Client: How does a nanobody grip a site that mixes aromatic rings, both kinds of charge and glycine-containing loops? The target is the NAC domain of the Arabidopsis transcription factor JUNGBRUNNEN 1.

Target: PLPGFRFHPTDEELLGYYLRRKVENKTIKLELIKQIDIYKYDPWDLPRVSSVGEKEWYFFCMRGRKYRNSVRPNRVTGSGFWKATGIDKPVYSNLDCVGLKKSLVYYLGSAGKGTKTDWMMHEFRLPSTTKTDSPAQQAEVWTLCRIFKR

Starting nanobody: QVQLVESGGGMVQPGGSLRLSCAASGFTFSDDAMHWVRRAPGKGPEWVSTITAYRGYIYYADSVKGRFTISRDNAKNTLYLQMNSLKPEDTALYYCAKKGVYYSGGGGRFGYWGQGTQVTVSS

Computed backbone of the complex, before any changes:
């Protein structure tokens, strides 16, 4: 990372620029935000995987059809699980909804007996009606995740 | 290859103390978060405490807060659990674990733990 460089995009920039370019551009050289399977990591391991960030870390994650239909919780890691704190909230740029934002908190332990931690995630998605009627075979939905600790 | 060997268990009366140790080998101990997990008779695994490698953050299950203290000695590749004010409900087989409790019990992707050390709290 370059000295003095700080990466602090707004919610609108994350959705309207970074995530949209990821979804629409087949040739992206976005070395700032890596693609990972975020649930293969506990949150405290994510800072070491990231290319940028000091207190916030950013990742692209692909949500395939198999993850959406899994019989087990989709957001389970080795040590615990992420739990949504509420419903998706729309993010607007001017008069347009550019996407959705979900807030999650990480819990250590098993469902029902987990202990809340101070690790947080914002999960960003493009609007669900963006799934096209002419998809080349795009059954997967990209998300952008912002991880931080309170 | 990964080995975790727990020790220090035993029988104590309610209100007593024990210190558990976990000797680790086969991986870079200082890079990994370490956990204590316990299994009471007839129960599934219960997460007890975590100490992370990143900045040494420490977390406890509500049932043990204020009574148990987790620590690690990276030079000796050893994880510890100091257990004070023990109660009969703390009776369990105690395991140290790496990469979390869910691997062997439910759906997590990774988990390693040893054979455990028995803690029995009874009058």
């Amino acid at each position: 990372p370059l000295p003095g460089f700080r990466f602090h995009p707004t919610d609108e920039e994350l959705l309207g620029y970074y995530l949209r370019r990821k979804v629409e551009n087949k040739t992206i050289k976005l070395e700032l935000i890596k693609q990972i399977d975020i649930y293969k990591y506990d949150p405290w391991d994510l800072p070491r995987v990231s290319s940028v960030g000091e207190k916030e870390w950013y990742f692209f994650c692909m949500r395939g059809r198999k993850y959406r239909n899994s019989v087990r919780p989709n957001r389970v890691t080795g040590s615990g699980f992420w739990k949504a704190t509420g419903i998706d909230k729309p993010v607007y740029s001017n008069l347009d909804c550019v996407g959705l934002k979900k807030s999650l908190v990480y819990y250590l332990g098993s469902a029902g007996k987990g202990t809340k931690t101070d690790w947080m995630m914002h999960e960003f998605r493009l609007p669900s009606t963006t799934k096209t009627d002419s998809p080349a075979q795009q059954a997967e939905v990209w998300t952008l995740c912002r991880i931080f600790k309170r | 290859q990964v080995q975790l060997v727990e020790s220090g268990g035993g029988m104590v009366q309610p209100g007593g103390s024990l210190r558990l140790s976990c000797a680790a080998s086969g991986f870079t101990f200082s890079d990994d978060a370490m956990h204590w997990v316990r299994r009471a008779p007839g129960k599934g695994p219960e997460w007890v405490s975590t100490i992370t490698a990143y900045r040494g953050y420490i977390y406890y299950a509500d049932s043990v807060k204020g009574r148990f203290t987790i620590s690690r000695d990276n030079a000796k590749n050893t994880l510890y659990l100091q257990m004070n004010s023990l109660k009969p409900e703390d009776t369990a087989l105690y395991y140290c674990a790496k990469k979390g409790v869910y691997y062997s019990g439910g759906g997590g992707r990774f988990g390693y733990w040893g054979q455990g050390t028995q803690v029995t709290v009874s009058s």

Consultant: Initially, binder Ala33, Thr52 and Tyr54 rest against target Trp44, while binder Trp47, Tyr57 and Tyr59 cover the surface around target Leu108 and Trp119. All structures and binding changes here are computed, not measured. Each step builds on, and is compared with, the best design so far, the reference.

Client: Do K99L and G100S leave binding unchanged?

Consultant: No, predicted binding falls sharply, so both are dropped. In CDR3, Lys99 grazes target Gly78 and Ser79, while Gly100 has no steady partner. The variant cannot be placed reliably, so contacts cannot assign blame.

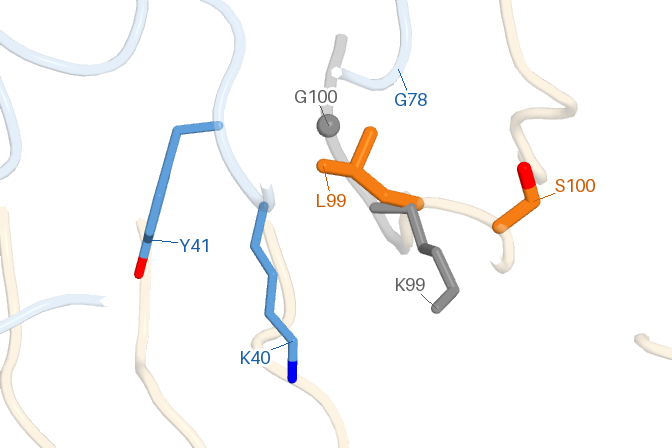
K99L and G100S near target Lys40, Tyr41 and Gly78, with old side chains gray, new ones orange and target residues blue. Here and below, any dashes link polar atoms that lie close in one sampled model; a bond that most other predictions lack is treated as absent in the text.

Client: Is the F110L variant a stronger binder?

Consultant: Yes, slightly stronger in prediction, and it becomes the reference. CDR3's Phe110 brushes target Gly78, and leucine brushes Ser79 too. A smaller, flexible side chain may fit this loop more easily.

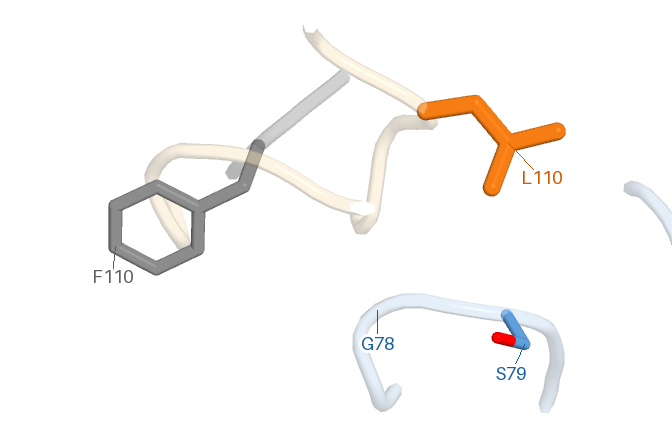
F110L beside target Gly78 and Ser79.

Client: Suppose G107L and R109G are introduced. What happens?

Consultant: Little change is expected, so the reference stays. In CDR3, position 107 trades light contact with target Val76 for Gly78, and position 109 loses target Thr77. Binder Tyr103 gains hydrogen bonds to the backbone of target Tyr39 and Lys40, perhaps offsetting packing lost elsewhere.

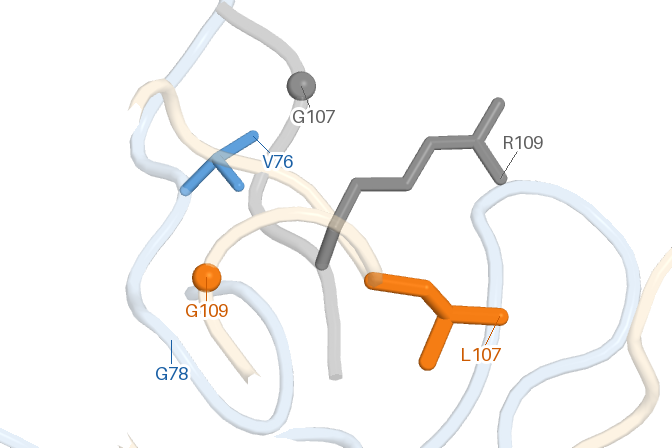
G107L and R109G with target Val76 and Gly78.

Client: How does binding shift, if at all, with R55E and S104G?

Consultant: The prediction shifts upward, and both swaps are kept. Neither CDR2 position 55 nor CDR3 position 104 steadily touches the target, before or after, and some packing on target Trp44 disappears. The contacts don't explain the gain; altered charge or loop flexibility might.

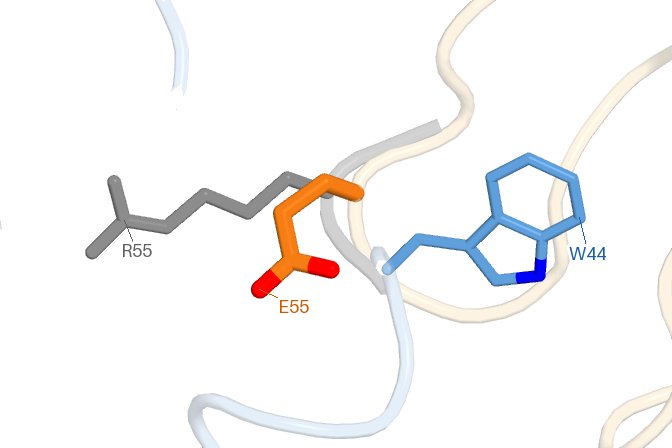
R55E with target Trp44.

Client: Would Y103D and G104D be worth keeping?

Consultant: No, modelled binding declines steeply. Binder Tyr103 skims target Val76 through Gly78, whereas aspartate only grazes target Lys40, and position 104 remains unengaged. Binder Tyr59 loses its hydrogen bond to target Asp118. Adjacent negative charges may reshape CDR3 unfavorably.

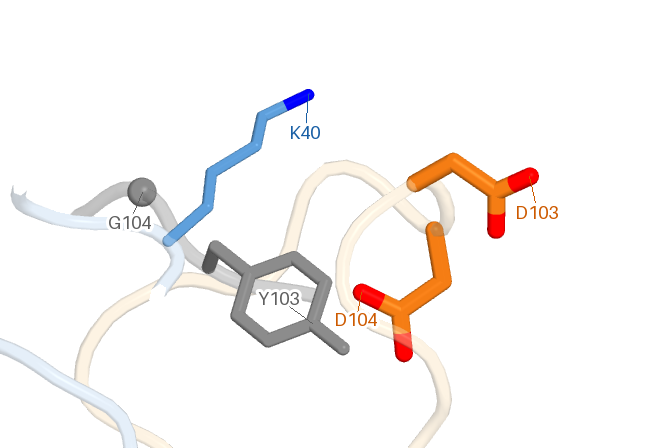
Y103D and G104D with target Lys40.

Client: Do Y54N and G106Y leave binding unchanged?

Consultant: No, computed binding drops a long way, and the reference stands. CDR2's Tyr54 lies against target Arg48, a contact asparagine loses. The new CDR3 tyrosine meets target Val76, but the binder repositions, and its Tyr59 again releases target Asp118. Aromatic rings stack well on arginine, so losing one may contribute.

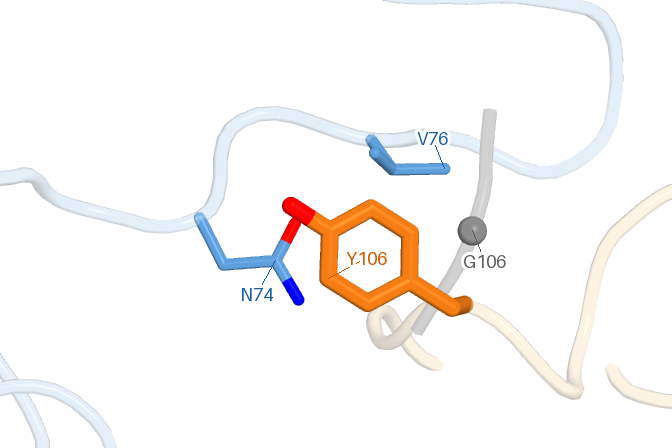
G106Y beside target Asn74 and Val76.

Client: Is the variant with T50I and K99Y stronger?

Consultant: No, it is predicted to be far weaker and is discarded. In the reference, CDR2's Thr50 touches target Leu108, and binder Lys99 now forms salt bridges with target Asp42 and Asp45. Tyrosine cannot supply that charge, but the variant has no dependable placement, and either swap could be responsible.

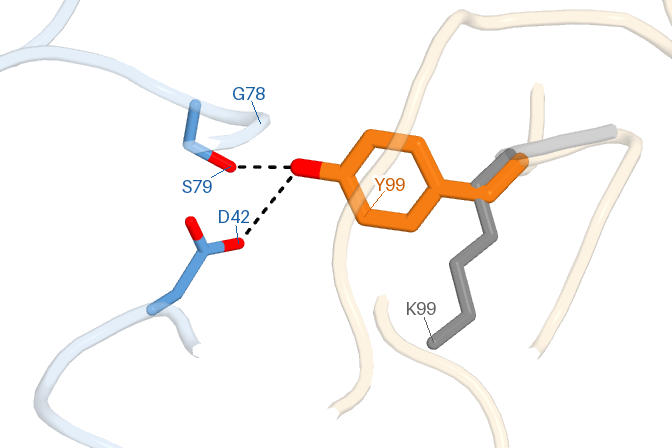
K99Y with target Asp42, Gly78 and Ser79.

Client: Suppose G107L goes in alone. What happens?

Consultant: Predicted binding hardly moves, so glycine stays. Binder Gly107 has no steady partner here, while leucine reaches target Gly109 and Ser110 in a shifted pose. Extra contacts need not bring a gain.

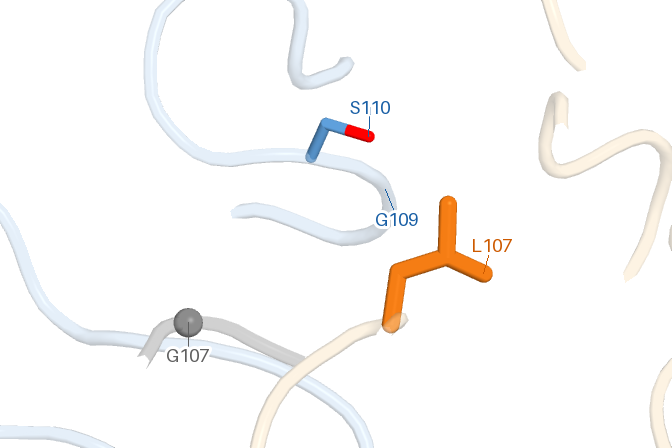
G107L beside target Gly109 and Ser110.

Client: How does binding shift, if at all, with K99R and G106D?

Consultant: Downward in the prediction, so neither is kept. Binder Arg99 retains the salt bridge to target Asp42 and bonds to the backbone of Lys40, but loses Asp45. Binder Asp106 pairs with target Lys66, where glycine had no partner. Lysine may fit the acidic patch better, though the aspartate could also be costly.

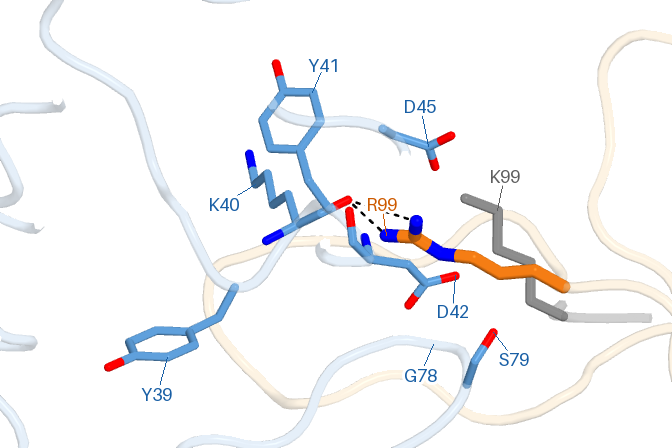
K99R among target Lys40, Asp42, Asp45 and Gly78.

Client: Would Y57E and R109N be worth keeping?

Consultant: No, expected binding declines greatly. CDR2's Tyr57 rests on target Trp119 and Lys149. Glutamate bonds with both but sits near negatively charged target Asp118, which loses its bond to binder Tyr59 as the pose moves. Binder Asn109 turns a light touch on target Gly78 into a backbone hydrogen bond. Repulsion and lost aromatic packing may outweigh these gains.

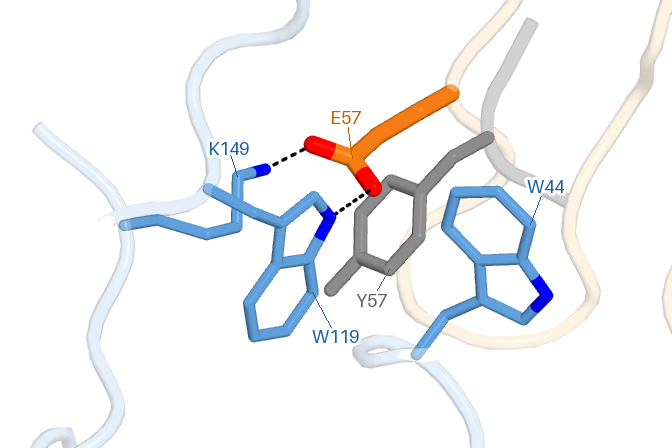
Y57E with target Trp44, Trp119 and Lys149.

Client: Do E55M and Y103D leave binding unchanged?

Consultant: No, predicted binding goes down, and the reference holds. Binder position 55 stays out of contact, Asp103 gives up tyrosine's light touch on target Val76 through Gly78, and binder Thr50 leaves target Leu108. Both variants carrying Y103D lose ground, though neither isolates it.

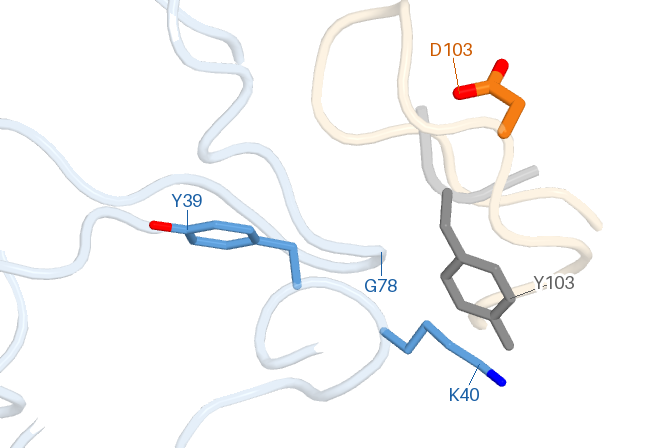
Y103D with target Tyr39, Lys40 and Gly78.

Client: Is the variant with D31E and R109G stronger?

Consultant: Yes, slightly stronger as modelled, making it the reference. CDR1 position 31 has no steady contact either way. Binder Gly109 brushes target Thr77 as well as Gly78, which arginine already reached. The pose shifts, and binder Tyr102 gains a hydrogen bond to target Asp37 and packing against Lys40. A more flexible CDR3 may help, but the swaps' effects cannot be separated.

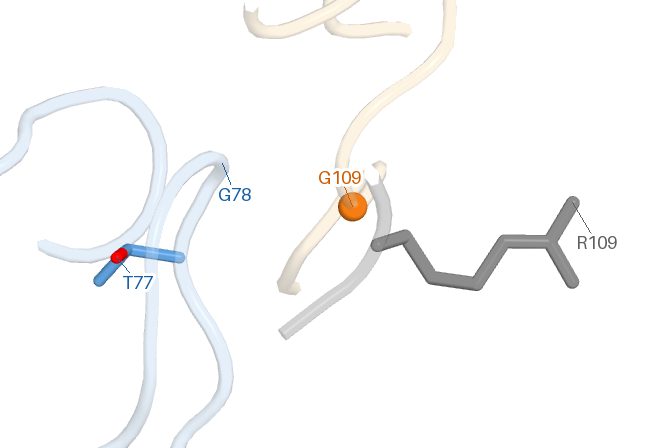
R109G beside target Thr77 and Gly78.

Client: Suppose G109R and L110F are introduced. What happens?

Consultant: Binding is expected to weaken greatly, so both reversions are rejected. Arginine reaches further than glycine, bonding to the backbone of target Ser79 and Gly109. However, phenylalanine loses Leu110's backbone hydrogen bond to target Gly78, and binder His35 loses target Ser79 as the pose changes. Together, the bulky residues may crowd this loop.

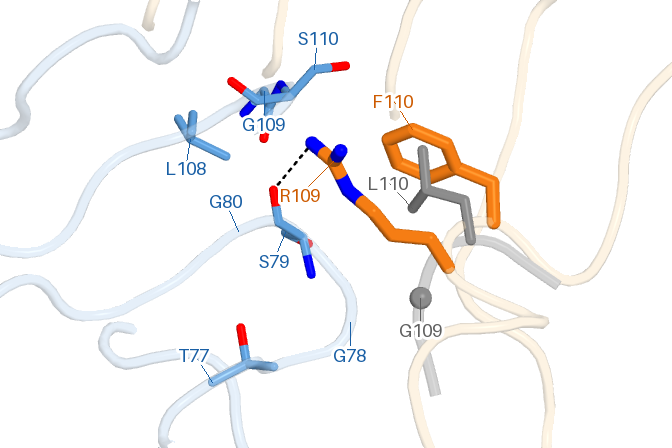
G109R and L110F with target Gly78, Ser79 and Gly109.

Client: How does binding shift, if at all, with Y102G and G107L?

Consultant: The prediction stays about level, and the reference remains. Removing binder Tyr102's ring loses contact with target Asp37, Tyr39 and Lys40, while binder position 107 moves from grazing target Tyr39 and Val76 to Gly109 and Ser110. In the altered pose, binder Tyr103 takes over the bond to Asp37, which may compensate.

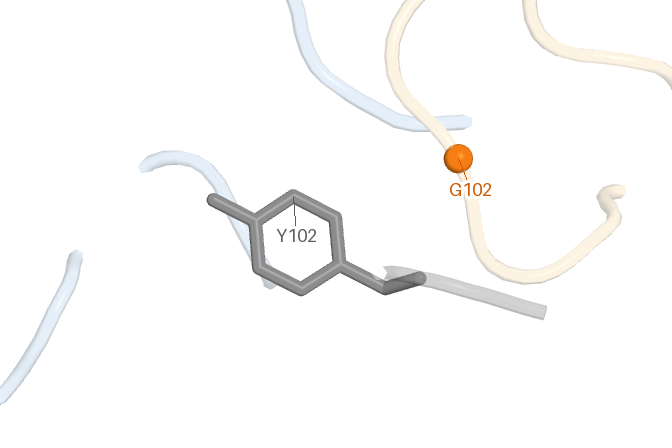
Y102G, with no target residue close enough to draw.

Client: Which design comes out best?

Consultant: The one carrying D31E, R55E, S104G, R109G and F110L. Its predicted binding is far better than at the start, with moderate confidence in the interface.

Final nanobody: QVQLVESGGGMVQPGGSLRLSCAASGFTFSEDAMHWVRRAPGKGPEWVSTITAYEGYIYYADSVKGRFTISRDNAKNTLYLQMNSLKPEDTALYYCAKKGVYYGGGGGGLGYWGQGTQVTVSS

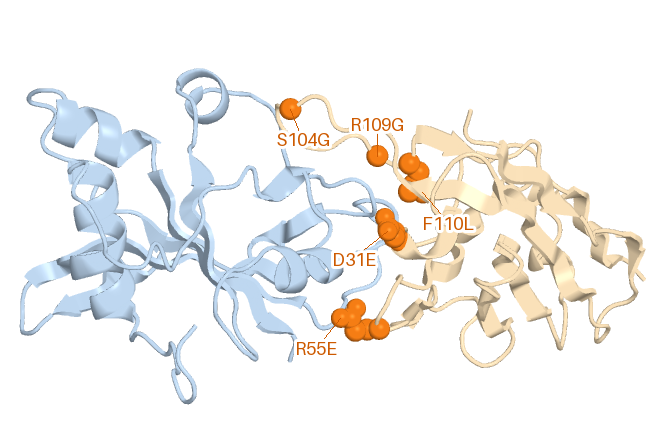
The final complex, with the target pale blue, the binder pale orange and changed side chains as orange spheres.

Client: What does this target want from a binder?

Consultant: The predictions favor an aromatic face: binder Trp47 and Tyr59 on target Leu108, Tyr57 on target Trp119 and Lys149, and Tyr54 on target Arg48. The binder's small Ala33 and Thr52 meet target Trp44. Polar links join binder Lys99 to target Asp45, His35 to target Ser79, and Tyr59 to target Asp118. Several of these positions are never swapped, so their support comes from contacts alone.

In CDR3, the predictions favor lysine at 99, tyrosine at 103, and glycine and leucine at 109 and 110 beside target Gly78, while Tyr102 looks replaceable. With the caution that the evidence comes from paired swaps, they argue against replacing Lys99, trading CDR2 tyrosines for smaller polar residues, placing an acid at 103 or near target Asp118, and restoring bulk at both 109 and 110.